Biochemist: The target is a Kazal-like domain-containing protein from Protacanthopterygii: MFVCILNVVSLYQRQCFPMCYNYQLPGCPFNFEPVCGSNGVTYANECVLCDTIRETRRKILIVKCGPC

The starting antibody Fv, numbered sequentially along each chain, is: VH: QVQLQQSGAELVRPGASVTLSCKASGYTSSYPAMHWVKQTPVHGLEWIGTINAGYGKTAYNQKFKGKAILTAGKSSSTAYMELRSLTSEDSAVYYCTGLYPNSLYWGQGTLVTVSA VL: DVVMTQTPLSLPVSLGDQASISCRSSQSLVTSTGNNLLHWYLQKPGQSPNLLIYKASNRLSGVPDRFSGSGSGTDFTLKISRVEAEDLGVYFCSQGLQKPYTFGGGTKLEIK

Predicted starting complex, target first:
Amino acid sequence: MFVCILNVVSLYQRQCFPMCYNYQLPGCPFNFEPVCGSNGVTYANECVLCDTIRETRRKILIVKCGPC
Amino acid sequence: QVQLQQSGAELVRPGASVTLSCKASGYTSSYPAMHWVKQTPVHGLEWIGTINAGYGKTAYNQKFKGKAILTAGKSSSTAYMELRSLTSEDSAVYYCTGLYPNSLYWGQGTLVTVSA
Amino acid sequence: DVVMTQTPLSLPVSLGDQASISCRSSQSLVTSTGNNLLHWYLQKPGQSPNLLIYKASNRLSGVPDRFSGSGSGTDFTLKISRVEAEDLGVYFCSQGLQKPYTFGGGTKLEIK
Repeated sequence: MFVCILNVVSLYQRQCFPMCYNYQLPGCPFNFEPVCGSNGVTYANECVLCDTIRETRRKILIVKCGPC
Repeated sequence: QVQLQQSGAELVRPGASVTLSCKASGYTSSYPAMHWVKQTPVHGLEWIGTINAGYGKTAYNQKFKGKAILTAGKSSSTAYMELRSLTSEDSAVYYCTGLYPNSLYWGQGTLVTVSA
Repeated sequence: DVVMTQTPLSLPVSLGDQASISCRSSQSLVTSTGNNLLHWYLQKPGQSPNLLIYKASNRLSGVPDRFSGSGSGTDFTLKISRVEAEDLGVYFCSQGLQKPYTFGGGTKLEIK
């Protein structure tokens, strides 16, 4: 389940919070299920996006299911 | 561009152990997860397990538990796999593979030959 | 373990032919959100596997449109509409639904 907001600066572009709590277990799943981050980067799956958030300490939202 | 560079071919005797390495480059944060896969002509591709160095956590295919030991360097982009108590059944090409921004990448493979 | 069965094991073709490769899983690969966690790889001679198709039908960027994936649940198909020399090699399907992640036995696409 995604928790989403409307980005007023982007004229109501839908952005969703990744569910990163679910990815603290061993390793990201071995699946390519791409998501598009609010930073314009395609992530191999939501788990990889969440690892990137933890590494960079930057807030990244999902703007699209699938590649950017 | 992410690259996964694996260590060179190994020729080892039965009963020995060997440690294979896989170094990620082109992604400057800690790498998220590294999976290891065995390839033989008879059995095809078999998933061995995964390690996430950032969390220090591993998961193994039960078939390889006790045979393979996955570790990683905390300050480096390198993952390791130790293969223990080698037999001829362990002769194979071993790949590391990982999920990174933009794609899934595979290393070039490391040939391990177990011979008396 | 989820068993992945590919047919045929060897598929001889002439360049320009259509090729069709089947992959069957011992369990449904559909998630609760309707996604099929079935992927297709090509391993060209002397190379590591390369991802072609993810989630049954989605081509990875840079994969020619002559490749198409279809199917759902337990039965999946990869089609190549006009085989070219660069398409030769061994094709594998894989499932990502549950550990251990498993692969099909491979289909060797080769010239008659």

Structural biologist: Every structure and binding effect we discuss is computed, not measured.

Biochemist: What does VH S30Y/N52Y with VL Y54W do?

Structural biologist: It is predicted to impair binding. In the starting design, VH Ser30 hydrogen-bonds to the target's Glu55, VH Asn52 grazes Gly27 and Asp51, and VL Tyr54 lies against Phe32 and Pro34. The larger rings may crowd these sites, but the variant has no reliable placement to show it.

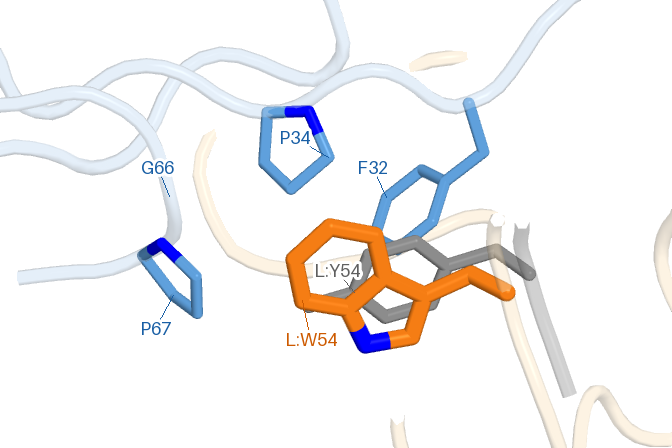
VL Y54W near target Phe32 and Pro34, with the old side chain gray, the new one orange and target residues blue. Only one of the repeated predictions is pictured each time, with dashes for its possible hydrogen bonds; the discussion ignores those that don't recur across predictions.

Biochemist: And VH Y27N/K57M with VL Y54V/G96I?

Structural biologist: By the model, this is less likely to bind, and its pose is uncertain. Valine removes the VL ring beside target Phe32, and VH Lys57 normally rests on Pro26. VL Gly96 hydrogen-bonds through its backbone to target Asn31, where a branched side chain may not fit.

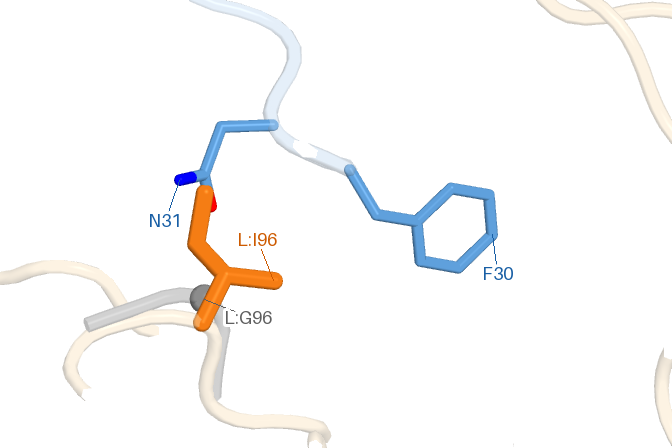
VL G96I, overlaid on the earlier pose, beside target Phe30 and Asn31.

Biochemist: Next is VH N102G with VL T33N.

Structural biologist: Predicted binding improves, making this the running best. In CDR-H3, glycine keeps the backbone hydrogen bond to target Thr42, which needs no asparagine side chain. VL Asn33 brushes target Met1, and VL Lys99 gains a hydrogen bond to the Pro26 backbone. Neither edit can be credited separately.

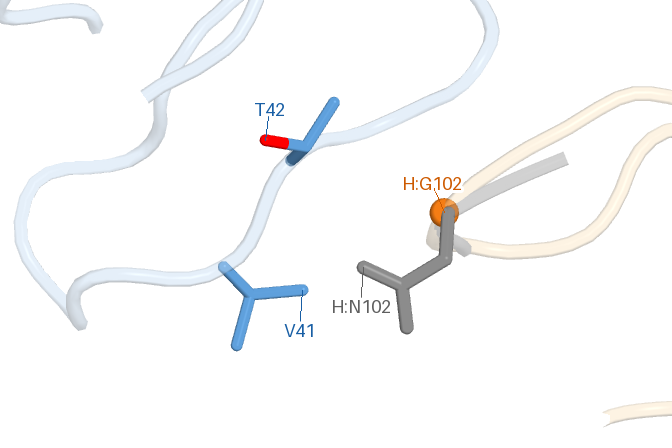
VH N102G beside target Val41 and Thr42.

Biochemist: What about VH P101G/G102V on that design?

Structural biologist: The model rates it less likely to bind and cannot place it with confidence. VH Pro101 sits against target Tyr43 and Val48, and glycine gives up that nonpolar surface. Valine also changes which shapes the backbone favors beside Thr42. Either edit, or their combination, could be responsible.

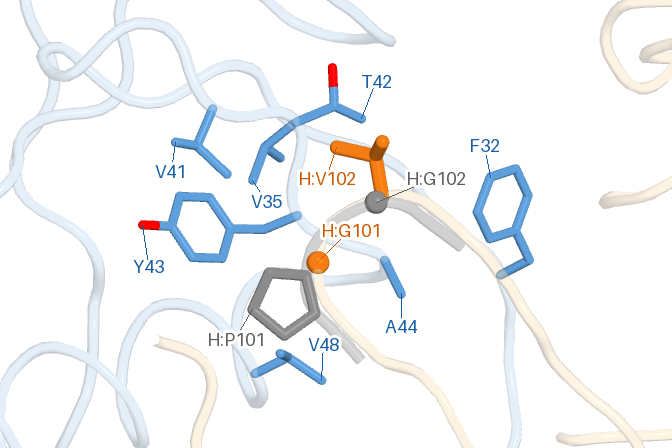
VH P101G/G102V, overlaid on the earlier pose, near target Thr42, Tyr43 and Val48.

Biochemist: How does VH S30G/Y55K/T58F with VL K99G fare?

Structural biologist: Binding is predicted to suffer, with no dependable pose. In the running best, the edited VH residues only skim target Glu55, Arg54 and Pro26. VH Lys55 would bring positive charge near Arg54, and VL Gly99 lacks the side chain that reaches the Pro26 backbone. Both are plausible costs.

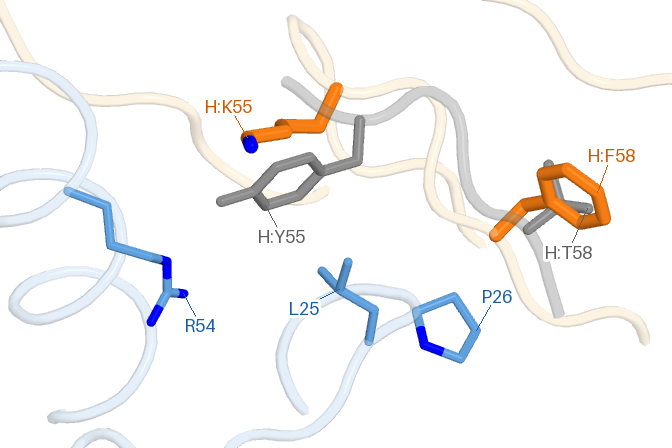
VH Y55K/T58F, overlaid on the earlier pose, near target Pro26 and Arg54.

Biochemist: Suppose we take VH S29A with VL Y101Q.

Structural biologist: That is predicted to impair binding, and the complex is unresolved. VH Ser29 has little contact with target Glu55, whereas VL Tyr101 lies against Phe30. Replacing an aromatic partner of that phenylalanine with polar glutamine seems the likelier cause.

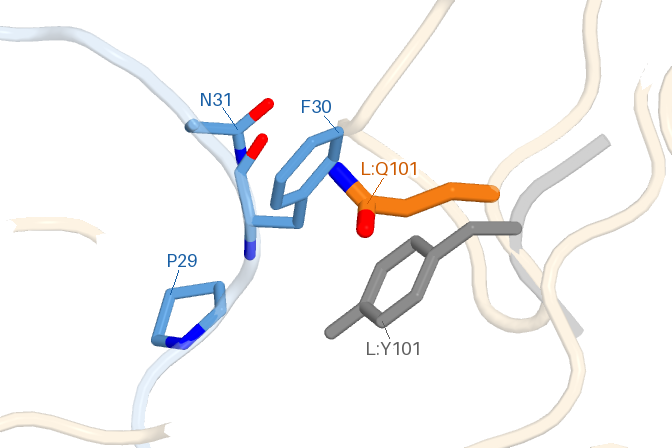
VL Y101Q near target Pro29, Phe30 and Asn31.

Biochemist: What happens with VH S29L/Y31R/T50I?

Structural biologist: Predicted binding is about the same, so the running best stays. VH Leu29 now meets target Thr52, VH Ile50 sits closer against Gly27, and VH Arg31 grazes Glu55. VL Tyr101 gains Pro29 while VH Ala33 loses Cys28. The gains may be minor or offset by that loss.

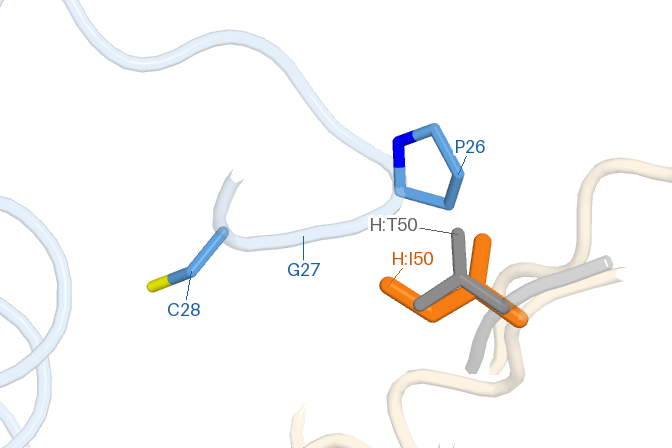
VH T50I beside target Pro26, Gly27 and Cys28.

Biochemist: And VH K57G/P101R with VL N33T?

Structural biologist: This one is less likely to bind, by the model. VH Arg101 reaches target Val41 and forms a backbone hydrogen bond with Ala44, but proline's contacts with Tyr43 and Val48 go. VH Gly57 scarcely reaches Pro26, and with VL position 33 reverted, VL Lys99 no longer bonds there. Losing hold of Pro26 from both chains may outweigh the gains.

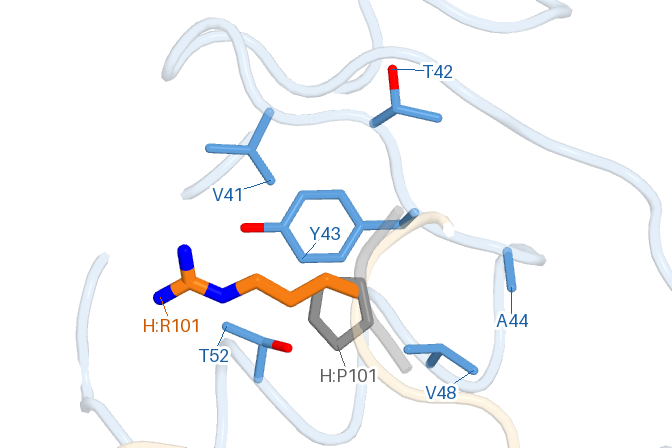
VH P101R near target Val41, Tyr43, Ala44 and Val48.

Biochemist: What of VH Y100F/L104I with VL G96V?

Structural biologist: The edits are predicted to impair binding, and no trustworthy pose emerges. VH Tyr100 lightly contacts target Ala44 and Val48, and VH Leu104 rests on Phe30. These changes are conservative, so I suspect VL Val96, another branched residue where glycine approaches target Asn31.

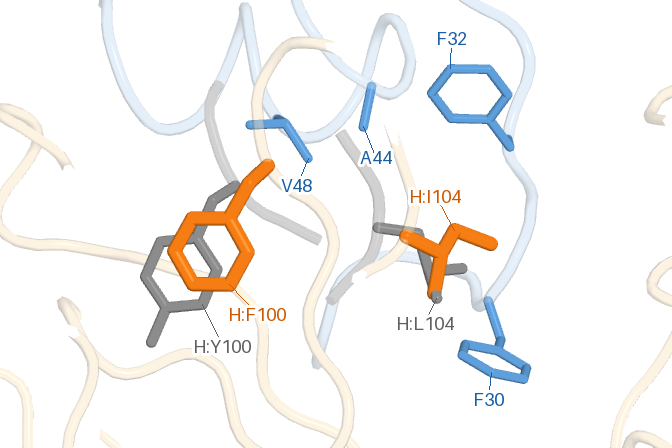
VH L104I/Y100F near target Phe30, Phe32, Ala44 and Val48.

Biochemist: Now VH Y27E/Y55A with VL H39W.

Structural biologist: The model makes binding less likely. VL Trp39 spreads across target Asn31, Phe32 and Glu33 and bonds to the Phe32 backbone, but histidine's hydrogen bond to Asn31 disappears. VL Leu37 also loses Asn31, and VH Pro101 loses Tyr43. The edited VH positions make little contact either way, so the bulky indole may be displacing useful neighbors.

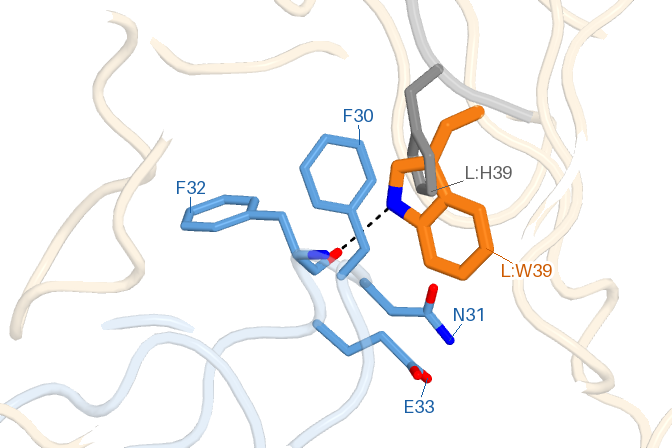
VL H39W beside target Asn31, Phe32 and Glu33.

Biochemist: How about VH L99P/L104D with VL K99Q?

Structural biologist: Predicted binding is severely impaired, leaving no credible pose. In CDR-H3, Leu99 and Leu104 contact target Ala44 and Phe30, respectively. Proline could distort the loop, and aspartate would put a charge against an aromatic ring, where shedding water is costly. The VL Lys99 bond to Pro26 is also at risk.

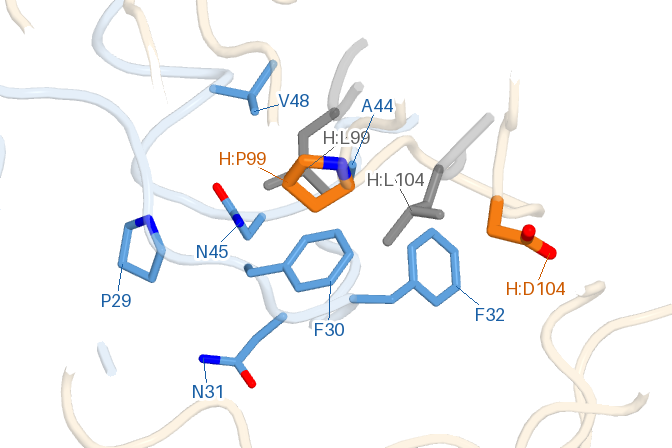
VH L99P/L104D, overlaid on the earlier pose, near target Phe30 and Ala44.

Biochemist: What does VH Y55N/G102P give?

Structural biologist: It is about as likely to bind, by the model, and is not kept. VH Asn55 drops a faint contact with target Arg54. VH Pro102, lacking an amide hydrogen, trades the backbone bond to Thr42 for packing, while VH Ser30 gains a hydrogen bond to Thr52. The Thr42 bond therefore appears replaceable.

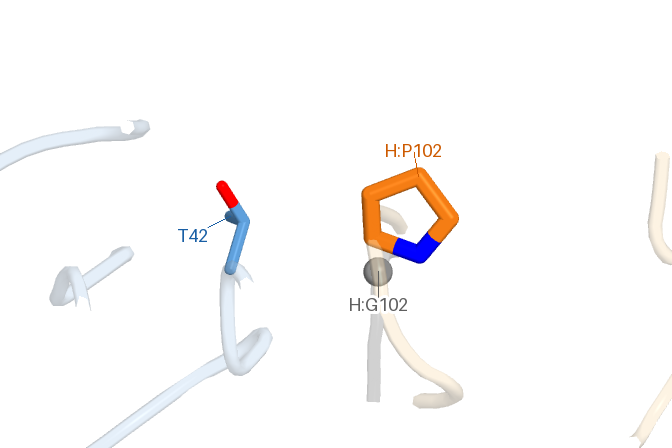
VH G102P beside target Thr42.

Biochemist: And VH A33S/N52R/S103A?

Structural biologist: This is predicted to improve binding and becomes the running best. Where asparagine hardly reached the target, VH Arg52 forms a salt bridge with Asp51, hydrogen-bonds to the Tyr23 and Leu25 backbone, and lies against Gly27. Its long, positive side chain suits an acid flanked by carbonyls, despite nearby target Arg54. VH Ser33 keeps alanine's packing and adds a bond to the Cys28 backbone, while VH Ala103 changes little. The new polar contacts probably explain the gain together.

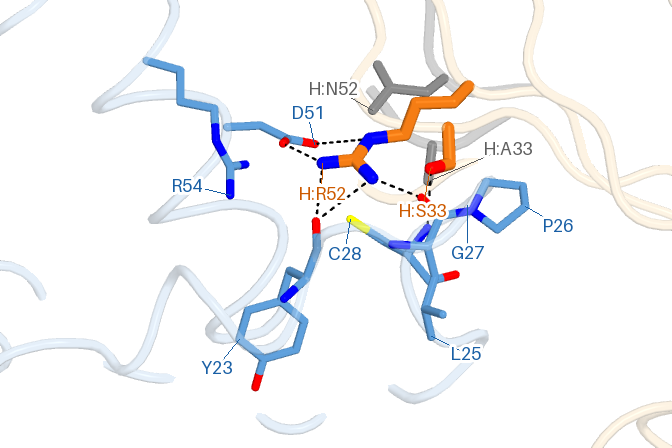
VH N52R/A33S near target Tyr23, Leu25, Cys28, Asp51 and Arg54.

Biochemist: From there, what about VH R52Y/L99N?

Structural biologist: It is far less likely to bind, and the model finds no convincing arrangement. Tyrosine cannot reproduce the VH Arg52 salt bridge to target Asp51, and asparagine puts a polar group where VH Leu99 meets Ala44. Both could contribute.

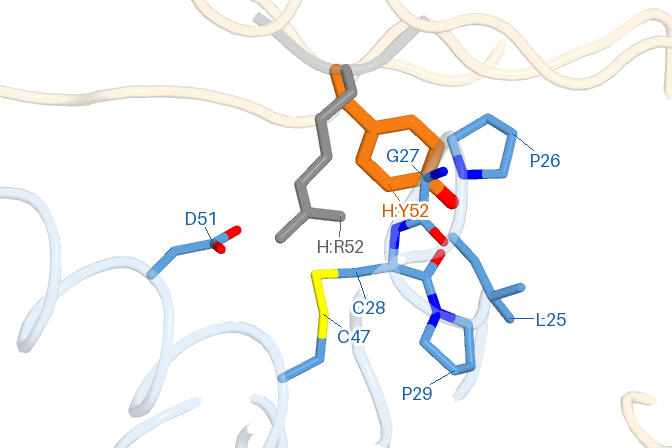
VH R52Y, overlaid on the earlier pose, near target Leu25, Gly27 and Asp51.

Biochemist: Then VH Y55W/K57T?

Structural biologist: The model finds this more likely to bind, so it is the new running best. In CDR-H2, Tyr55 has no lasting contact by this stage, but the broader Trp55 rests against target Gln24 and Arg54. VH Thr57 keeps lysine's packing against Pro26 and adds a hydrogen bond to its backbone. Both edits plausibly help.

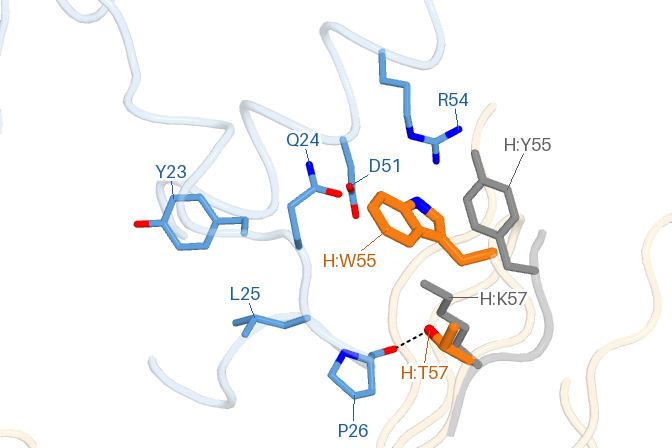
VH Y55W/K57T near target Gln24, Pro26 and Arg54.

Biochemist: What follows from VH W55H/T57Y with VL K55R?

Structural biologist: Predicted binding falls sharply. The smaller VH His55 loses target Gln24 and Arg54. VH Tyr57 covers Leu25 and Pro26 but forfeits threonine's hydrogen bond, and VH Arg52 loses its bonds to the Tyr23 and Leu25 backbone. VL Arg55 contacts Glu33 just as lysine does, so the disturbed CDR-H2 network is the likelier cause.

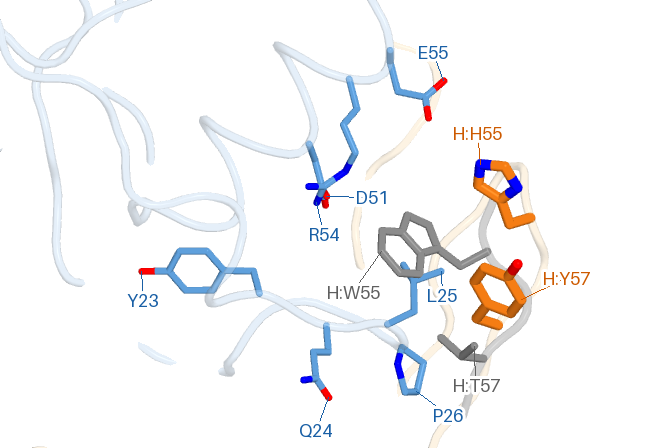
VH T57Y/W55H near target Gln24, Leu25, Pro26 and Arg54.

Biochemist: How does VH M34I/L99M/P101G with VL T31N do?

Structural biologist: It is predicted to improve binding and takes over as the running best. VH Met99 keeps leucine's contacts with target Phe32 and Ala44, exchanging Phe30 for Asn31. VH Gly101 trades proline's packing for a backbone hydrogen bond with Ala44. VL Asn31, where threonine made no steady contact, bonds to target Glu33, as does VL Asn35. VH Ile34 stays off the target.

Around target Phe30, VH Trp106 gains contact as VH Leu104 recedes, and VL Gly96 loses its bond to target Asn31. P101G fares poorly alongside G102V earlier, so its effect may depend on its neighbors.

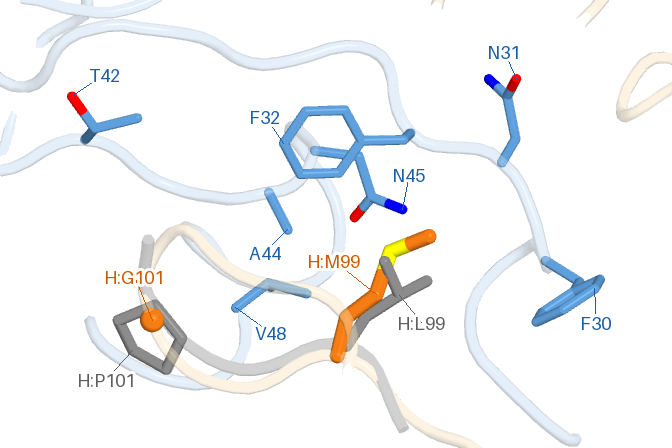
VH L99M/P101G near target Asn31, Phe32 and Ala44.

Biochemist: And VH H35F/R52I/L104H with VL L60A?

Structural biologist: By the model, it is much less likely to bind, with no reliable pose. Nonpolar replacements remove the VH His35 bond to the target's Cys28 backbone and the VH Arg52 salt bridge to Asp51. VL Ala60 shortens a partner of Phe32, and VH His104 adds polarity near Phe30. Their separate effects are unknown.

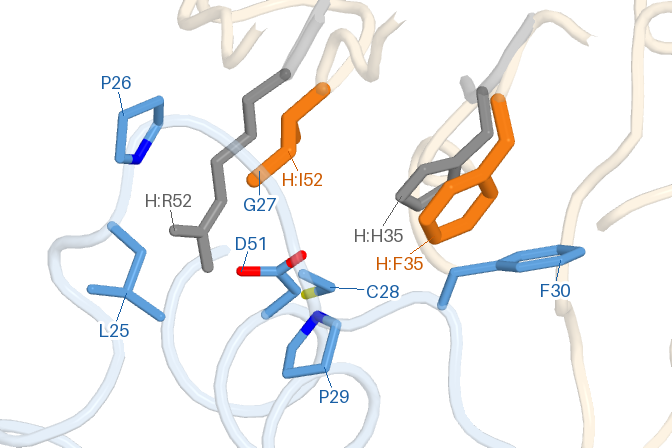
VH R52I/H35F, overlaid on the earlier pose, near target Cys28, Phe30 and Asp51.

Biochemist: Which design comes out best overall?

Structural biologist: The one carrying VH A33S/M34I/N52R/Y55W/K57T/L99M/P101G/N102G/S103A and VL T31N/T33N. It has a confidently modelled interface and is predicted to be far more likely to bind than the start: VH: QVQLQQSGAELVRPGASVTLSCKASGYTSSYPSIHWVKQTPVHGLEWIGTIRAGWGTTAYNQKFKGKAILTAGKSSSTAYMELRSLTSEDSAVYYCTGMYGGALYWGQGTLVTVSA VL: DVVMTQTPLSLPVSLGDQASISCRSSQSLVNSNGNNLLHWYLQKPGQSPNLLIYKASNRLSGVPDRFSGSGSGTDFTLKISRVEAEDLGVYFCSQGLQKPYTFGGGTKLEIK

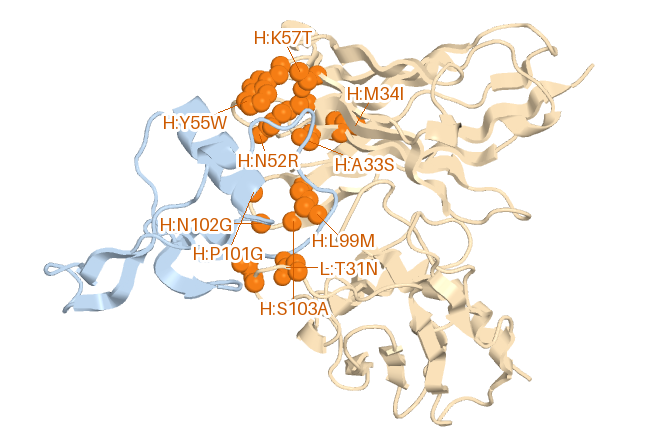
The final complex, with the target pale blue, the binder pale orange and side chains that differ from the start as orange spheres.

Biochemist: So what does this target want from a binder?

Structural biologist: The predictions favor hydrogen-bonding partners along the target's Tyr23 to Cys28 backbone, supplied by VH Ser33, His35, Arg52 and Thr57. VH Arg52 also pairs with Asp51, while the broad ring of VH Trp55 covers Gln24 and Arg54.

They favor nonpolar surface around the target's phenylalanines: VH Trp106 and VL Tyr101 at Phe30, and VH Met99 with VL Leu51, Tyr54 and Leu60 at Phe32. Glycines at VH 101 and 102 suit backbone pairing with Ala44 and Thr42. Neutral polar groups serve the remaining sites, with VL His39 at target Asn31, VL Asn31 and Asn35 at Glu33, and VH Ser29 and Ser30 at Glu55.

The predictions disfavor designs with branched residues at VL 96, tryptophan at VL 39, tyrosine or isoleucine at VH 52, or charged or polar replacements for the residues packed against Phe30. Because every step combines edits, these preferences remain inferences.